# Changing a nanobody against an ATP synthase delta/epsilon domain

The target is a Parcubacteria group protein containing the N-terminal domain of the ATP synthase F1 delta/epsilon subunit.

Target sequence: MLRLIVAQVDKTLFEGEITQVTCPGEMGDLTVLSHHAPLVTPLRAGELKIVDHEGVETYIKVTGGILEVGSNTATILL

Starting nanobody: QVQLVESGGGSVQPGESLRLSCQASGRDVFFDAMAWYRQAPGKQRELVARITSGGRTKYGDSAWGRFTISRDNTRNTVYLQMTSLNVEDTAVYYCNGEEYISGRGPIYIYYWGRGTQVTVSS

Predicted structure:
Amino acid sequence: MLRLIVAQVDKTLFEGEITQVTCPGEMGDLTVLSHHAPLVTPLRAGELKIVDHEGVETYIKVTGGILEVGSNTATILL
Amino acid sequence: QVQLVESGGGSVQPGESLRLSCQASGRDVFFDAMAWYRQAPGKQRELVARITSGGRTKYGDSAWGRFTISRDNTRNTVYLQMTSLNVEDTAVYYCNGEEYISGRGPIYIYYWGRGTQVTVSS
């Protein structure tokens, strides 16, 4: 399981346990799963695809942001 | 988190009616629009009906004149009344919610339910 937080400055848009998130990285889409190596990368305009532990999908359209991956965590600041 | 839960699906004969319901949980979400989509085997997911918070509706070609979408904004619930069902209406019906958040830039969030099966067969 992967703990995901998607936030804009002063509010949390999504917080919970997920199986994967696909993000629009500047070098192309990237998918973060549990046990992903640490990284920090800017995001371009595009769409976040979030899949939770029940397979339910949530999509967030973004104009940019930063993805930060840690130890079984991912934080997306918009 | 926001969850959408569909109900009301089932098996019916041609010409019969069904009413689908979808209730959202996650009390802090106001949907600017809610919708029903469907996906038959081997086909792409298609819009059936969409309704804004102000009550404006849009219907897909397959639903026109037979289906009615409505919503209860207080309960965060959307309904689809389906009449004159035929075999081609057999599909998984998905609830969809759209949330628009203003801020530093516009944020658009689309929520999907797991779907409820509707089967029309003689």

The site lies mostly on the target's strands, around Gln8 to Glu15 and Val56 to Lys61. The binder's third complementarity-determining region (CDR3) runs alongside the latter stretch, with Tyr108 and Tyr110 making backbone hydrogen bonds to target Lys61 and Tyr59. Numbering is sequential along each chain and follows no antibody scheme.

All structures and effects on binding here are computed by a predictive model, not measured. Each variant is made from the running best and compared with it.

## Methionine in place of Ile107 and tryptophan in place of Tyr108

This pair of changes is predicted to be strongly unfavorable for binding. Beforehand, Ile107 rests against target Leu13 and Tyr108 against target Lys61; afterward, the binder cannot be placed reliably. Either change could be responsible, and the starting design stays.

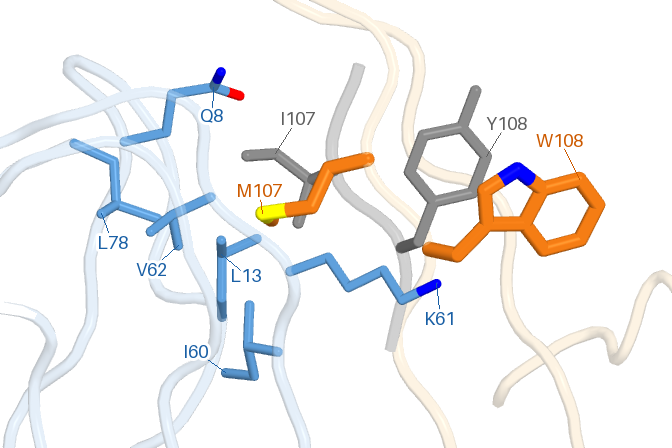
Methionine and tryptophan (orange) in place of Ile107 and Tyr108 (gray), overlaid on the earlier pose, with target residues including Leu13 and Lys61 in blue. Only one of the repeated predictions is pictured each time, with dashes for its possible hydrogen bonds; the text follows the consensus of the predictions, so the two can differ.

## Lysine in place of Gly105

Lysine here is predicted to make the nanobody a stronger binder. Both residues hydrogen-bond through the backbone to target Gln8, so the contacts do not explain the gain. Replacing flexible glycine may steady the loop. Lys105 is carried forward.

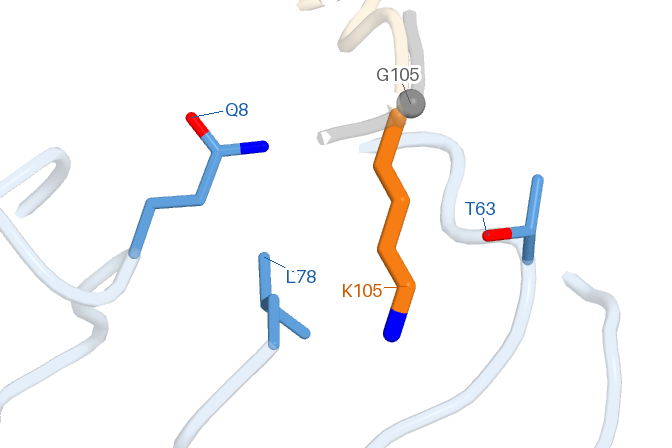
Lysine in place of Gly105, with target Gln8, Thr63 and Leu78.

## Leucine in place of Ile109

The binder with leucine at 109 is a far weaker predicted hit than the running best. Ile109 sits against target Ile60, whereas the variant finds no dependable pose. The two side chains are isomers, which suggests that shape matters here beyond hydrophobicity. Ile109 stays.

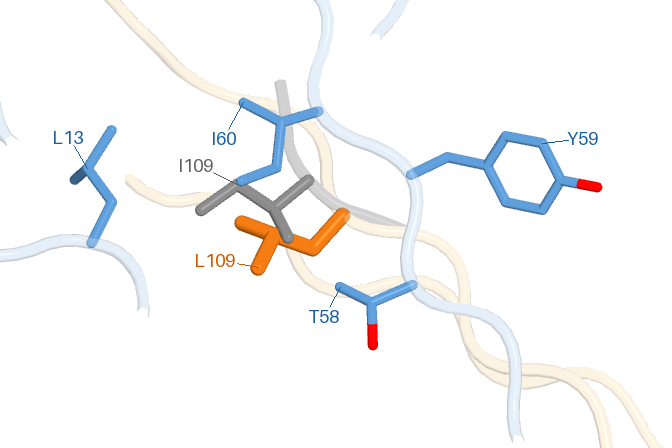
Leucine in place of Ile109, with target Leu13, Thr58, Tyr59 and Ile60.

## Asparagine in place of Lys105

According to the structural model, asparagine at 105 leaves binding about the same. The backbone hydrogen bond to target Gln8 persists, and lysine's charge appears dispensable, consistent with the earlier gain coming from losing glycine. The running best keeps Lys105.

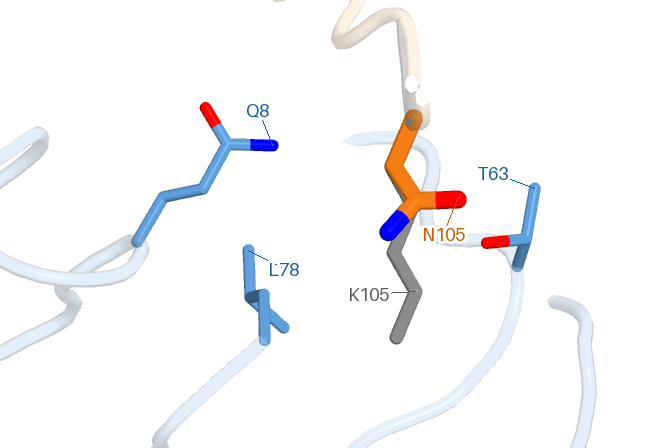
Asparagine in place of Lys105, with target Gln8, Thr63 and Leu78.

## Arginine in place of Tyr110

Arginine at 110 is predicted to be favorable for binding. Tyrosine lies against target Tyr59 and Lys61. Arginine gives up the Lys61 contact, keeps both the packing and the backbone bond with Tyr59, and adds a salt bridge to target Glu47. That charge pairing probably explains the gain, and Arg110 is carried forward.

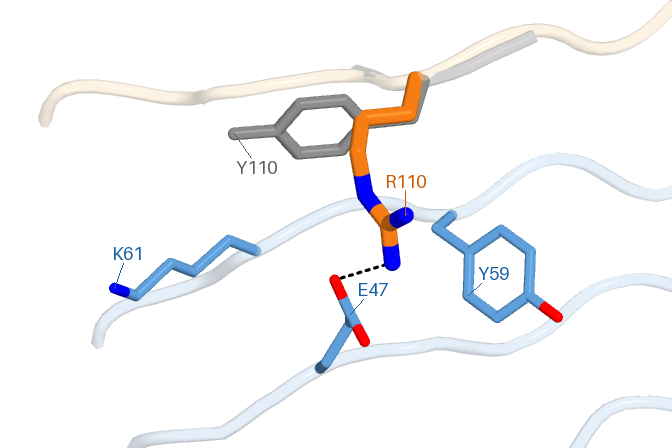
Arginine in place of Tyr110, with target Glu47, Tyr59 and Lys61.

## Leucine in place of Ile109, beside Arg110

In this new setting, leucine is expected to leave the nanobody a much weaker binder. Packing against target Ile60 again gives way to an uncertain pose, so the neighboring arginine apparently cannot compensate. Ile109 stays.

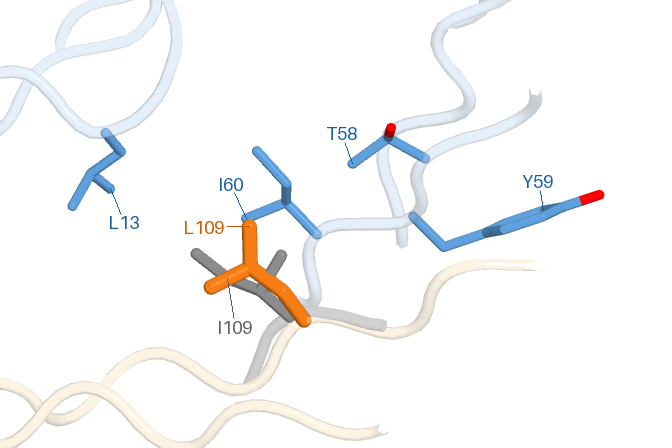
Leucine in place of Ile109, with target Ile60, Leu13, Thr58 and Tyr59.

## Glycine in place of Tyr108

With glycine at 108, the binder is modelled as a far weaker hit than the running best. Tyr108 holds target Lys61 through both backbone and side chain, and no convincing pose remains without it. Glycine removes the ring and may also loosen the backbone pairing. Tyr108 is kept.

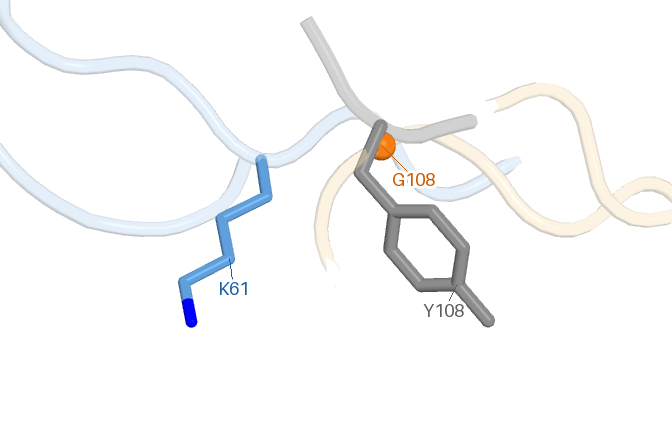
Glycine in place of Tyr108, overlaid on the earlier pose, with target Lys61.

## Threonine in place of Ile101 and valine in place of Ile107

According to the structural model, these two changes together increase binding. Residue 101 only grazes target Lys11 and Leu13, before and after. Val107 keeps isoleucine's contact with target Leu13 but loses one with Gln8, while binder Ser102 gains a backbone hydrogen bond to target Lys11. The smaller side chains may let the loop settle, though neither can be credited alone. Both are carried forward.

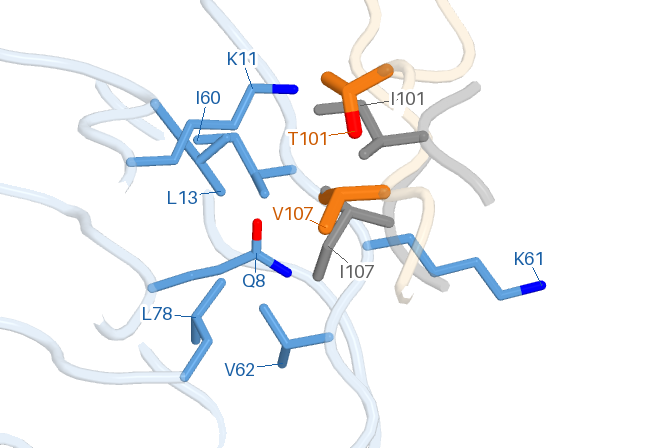
Threonine in place of Ile101 and valine in place of Ile107, with target residues including Gln8, Lys11 and Leu13.

## Isoleucine in place of Thr101 and glycine in place of Lys105

Restoring these two starting residues is predicted to be highly unfavorable. In the running best, Thr101 brushes target Lys11 and Leu13, and Lys105 bonds to target Gln8; the variant has no reliable placement. This fits the earlier preference against glycine at 105, but the two effects cannot be separated. Neither change is kept.

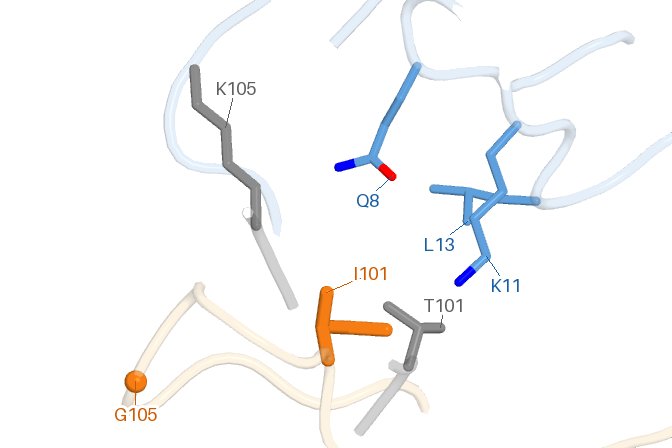
Isoleucine in place of Thr101 and glycine in place of Lys105, overlaid on the earlier pose, with target Gln8, Lys11 and Leu13.

## Glutamate in place of Thr101

Glutamate at 101 is predicted to leave a far weaker binder. Threonine's faint contacts with target Lys11 and Leu13 hardly explain why the pose becomes uncertain. Although glutamate could in principle pair with that lysine, its charge may be poorly accommodated near the leucine. Thr101 stays.

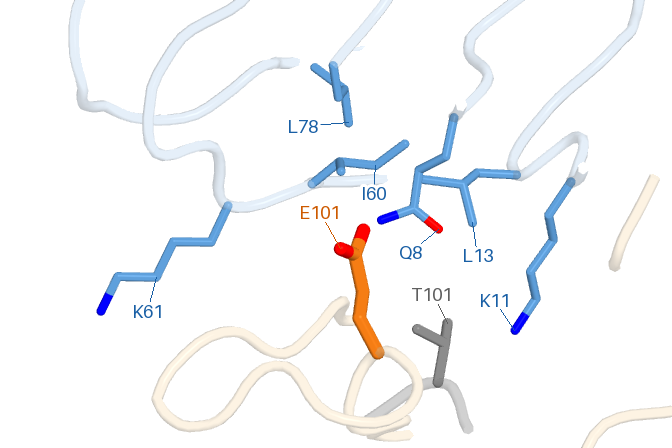
Glutamate in place of Thr101, overlaid on the earlier pose, with target residues including Lys11, Leu13 and Ile60.

## Glutamate in place of Ser102

The binder with glutamate at 102 is computed to be a hit comparable to the running best. Either residue makes the backbone hydrogen bond to target Lys11, and no salt bridge appears, so the side chain probably matters little. Ser102 is retained.

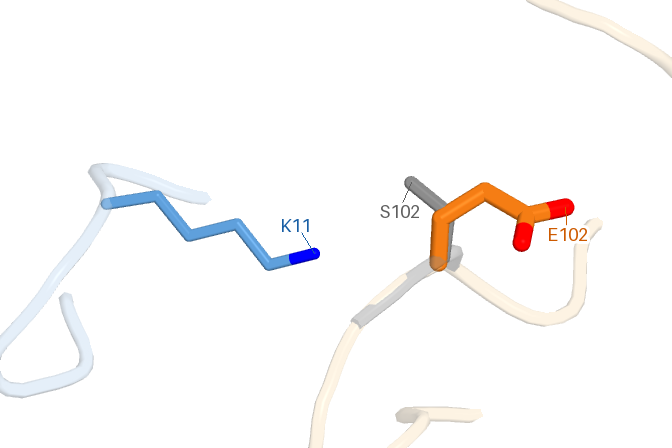
Glutamate in place of Ser102, with target Lys11.

## Lysine in place of Arg27 and glycine in place of Ile109

According to the structural model, this pair sharply decreases binding. Arg27, in CDR1, scarcely reaches target Leu13, while Ile109 presses on target Ile60; the variant has no trustworthy pose. Losing isoleucine is the likelier cause, given the leucine results, but it is not isolated here. Both changes are dropped.

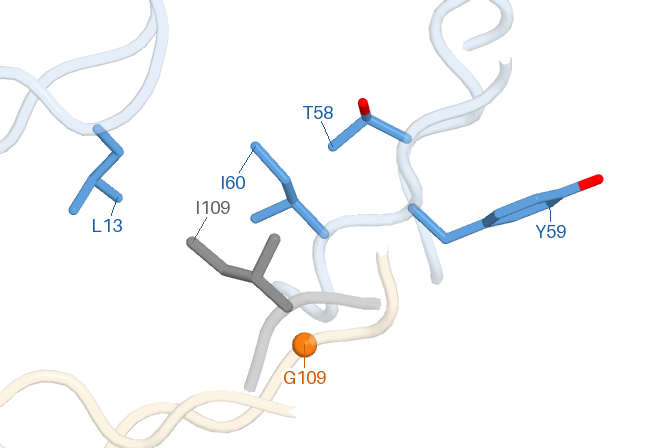
Glycine in place of Ile109, overlaid on the earlier pose, with target Leu13, Thr58, Tyr59 and Ile60.

## Aspartate in place of Tyr108

Aspartate at 108 is predicted to be unfavorable. The backbone bond to target Lys61 survives, but the packing is lost and no salt bridge replaces it. A ring along the lysine's hydrocarbon stem seems worth more than an opposite charge nearby. Tyr108 stays.

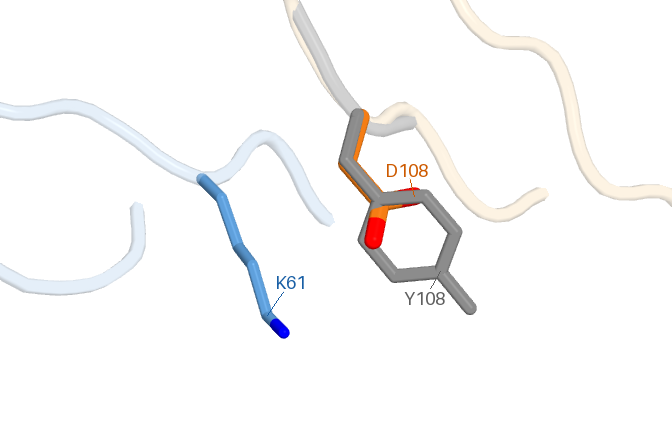
Aspartate in place of Tyr108, with target Lys61.

## Histidine in place of Ile109

Histidine at 109 is expected to make the nanobody a much weaker binder. Where isoleucine fits against target Ile60, histidine yields no well-defined pose. A flat, polar ring is probably a poor partner for this aliphatic surface. Ile109 is kept.

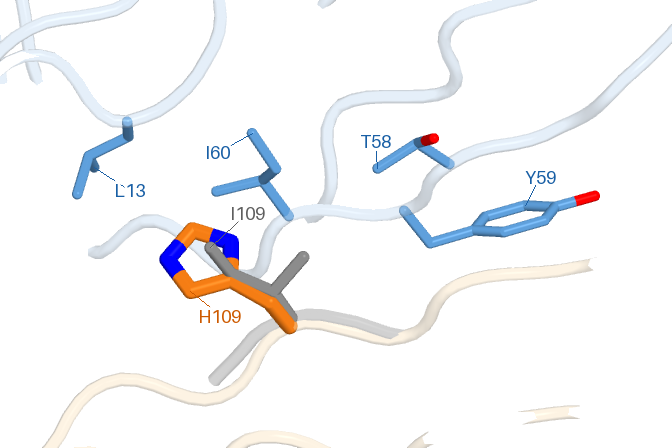
Histidine in place of Ile109, overlaid on the earlier pose, with target Leu13, Thr58, Tyr59 and Ile60.

## Threonine in place of Tyr108

The binder with threonine at 108 is a far weaker predicted hit than the running best. It keeps the backbone bond to target Lys61 but no longer lies against that residue. Threonine generally suits strands, yet seems too short to stand in for the ring, so Tyr108 remains.

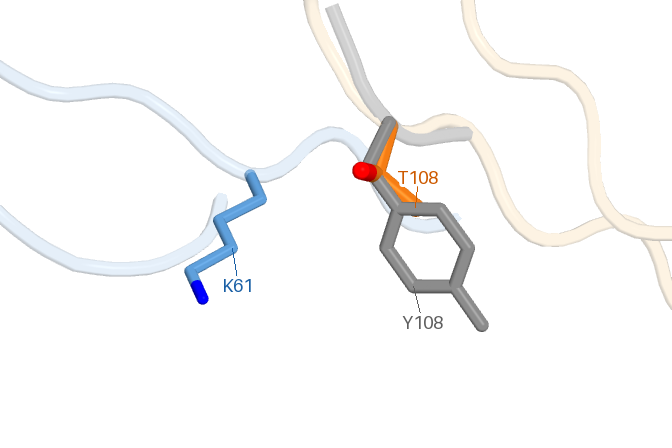
Threonine in place of Tyr108, with target Lys61.

## Leucine in place of Arg110

According to the structural model, leucine at 110 greatly decreases binding. Arginine engages target Glu47 and Tyr59, whereas the variant cannot be positioned with confidence. Leucine cannot form the salt bridge and may cover the tyrosine less well. Arg110 stays.

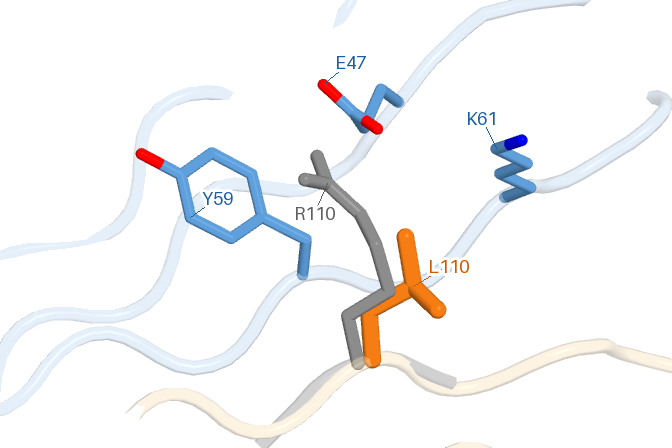
Leucine in place of Arg110, with target Glu47, Tyr59 and Lys61.

## Valine in place of Tyr108

Valine at 108 is predicted to be strongly unfavorable. Like threonine, it preserves the backbone bond to target Lys61 and loses the packing, suggesting that a nonpolar side chain is not enough without reach. Aspartate's milder loss may reflect some attraction to the lysine. Tyr108 is retained.

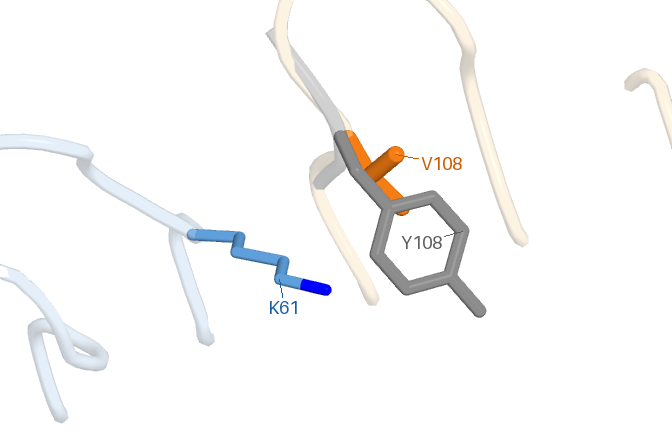
Valine in place of Tyr108, with target Lys61.

## Tryptophan in place of Thr101 and tyrosine in place of Arg110

Together, these changes are predicted to leave a far weaker binder. Trp101 turns light contacts with target Lys11 and Leu13 into full packing. Tyr110 regains contact with target Lys61 but forfeits the salt bridge to Glu47. The lost charge pair probably contributes, while tryptophan's own effect is unknown. Neither is kept.

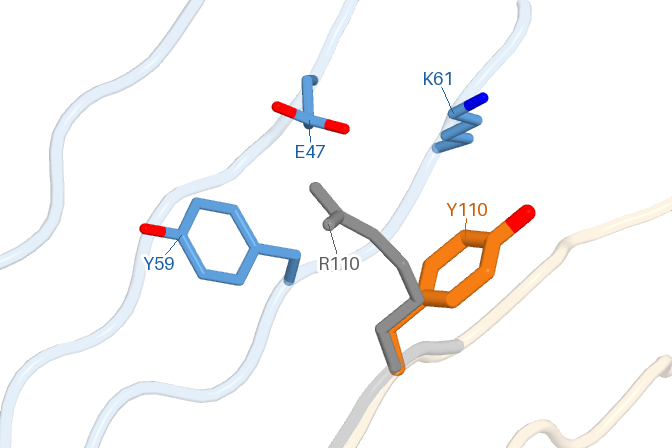
Tyrosine in place of Arg110, with target Glu47, Tyr59 and Lys61.

## Tryptophan in place of Arg110

With tryptophan at 110, the binder is modelled as a weaker hit than the running best. The backbone bond to target Tyr59 holds, and the ring lies against Tyr59 and Lys61. However, the salt bridge to target Glu47 disappears, and binder Tyr108 loses its packing against Lys61. The new ring contact seems to repay these losses only in part. Arg110 stays.

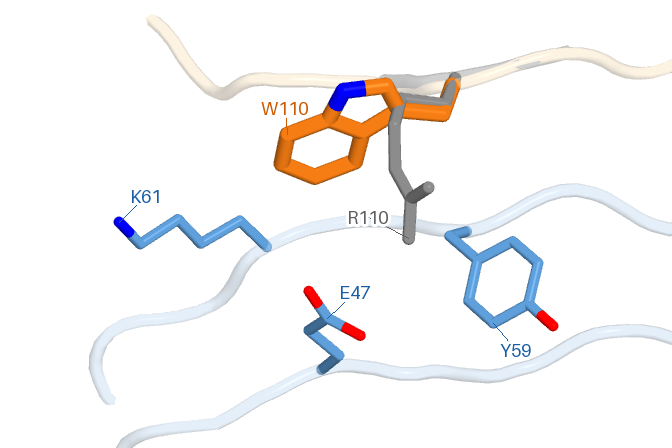
Tryptophan in place of Arg110, with target Glu47, Tyr59 and Lys61.

## The resulting design

The overall best carries threonine in place of Ile101, lysine in place of Gly105, valine in place of Ile107 and arginine in place of Tyr110. It is predicted to bind far better than the starting nanobody, with a confidently modelled interface.

Final sequence: QVQLVESGGGSVQPGESLRLSCQASGRDVFFDAMAWYRQAPGKQRELVARITSGGRTKYGDSAWGRFTISRDNTRNTVYLQMTSLNVEDTAVYYCNGEEYTSGRKPVYIRYWGRGTQVTVSS

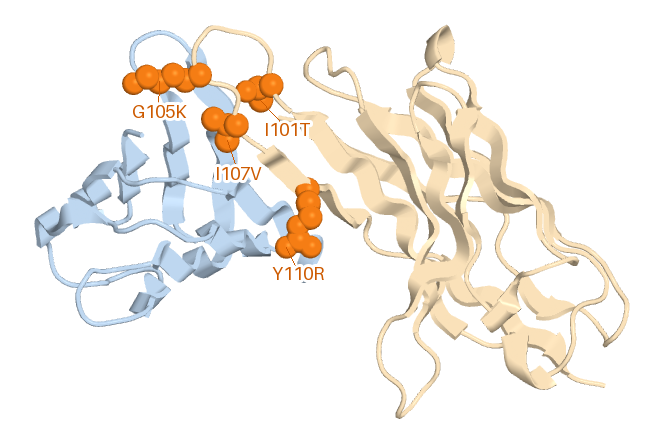
The whole final complex, with the target pale blue, the binder pale orange and the changed side chains as orange spheres.

## What this target wants from a binder

The predictions favor a binder that pairs its backbone with the target's strand: binder Tyr108, Arg110 and framework Trp112 bond to target Lys61, Tyr59 and Glu57, respectively. Three side chains stand out along this stretch. Position 108 does best with tyrosine's ring against target Lys61, position 109 with isoleucine's particular shape against target Ile60, and position 110 with a long, positive side chain that reaches target Glu47. Binder Gln1, Tyr111 and Trp112 also contact the target, but their preferences are untested.

Earlier in CDR3, the predictions favor the small Thr101 and Val107 as a pair near target Leu13, and lysine or asparagine over glycine at 105. Position 102 accepts serine or glutamate about equally.

They argue against short side chains at 108, even the conservative leucine at 109, loss of the positive charge at 110, and glutamate at 101. Keeping the backbone bonds or adding bulk is not enough to preserve predicted binding when side chains no longer match their partners.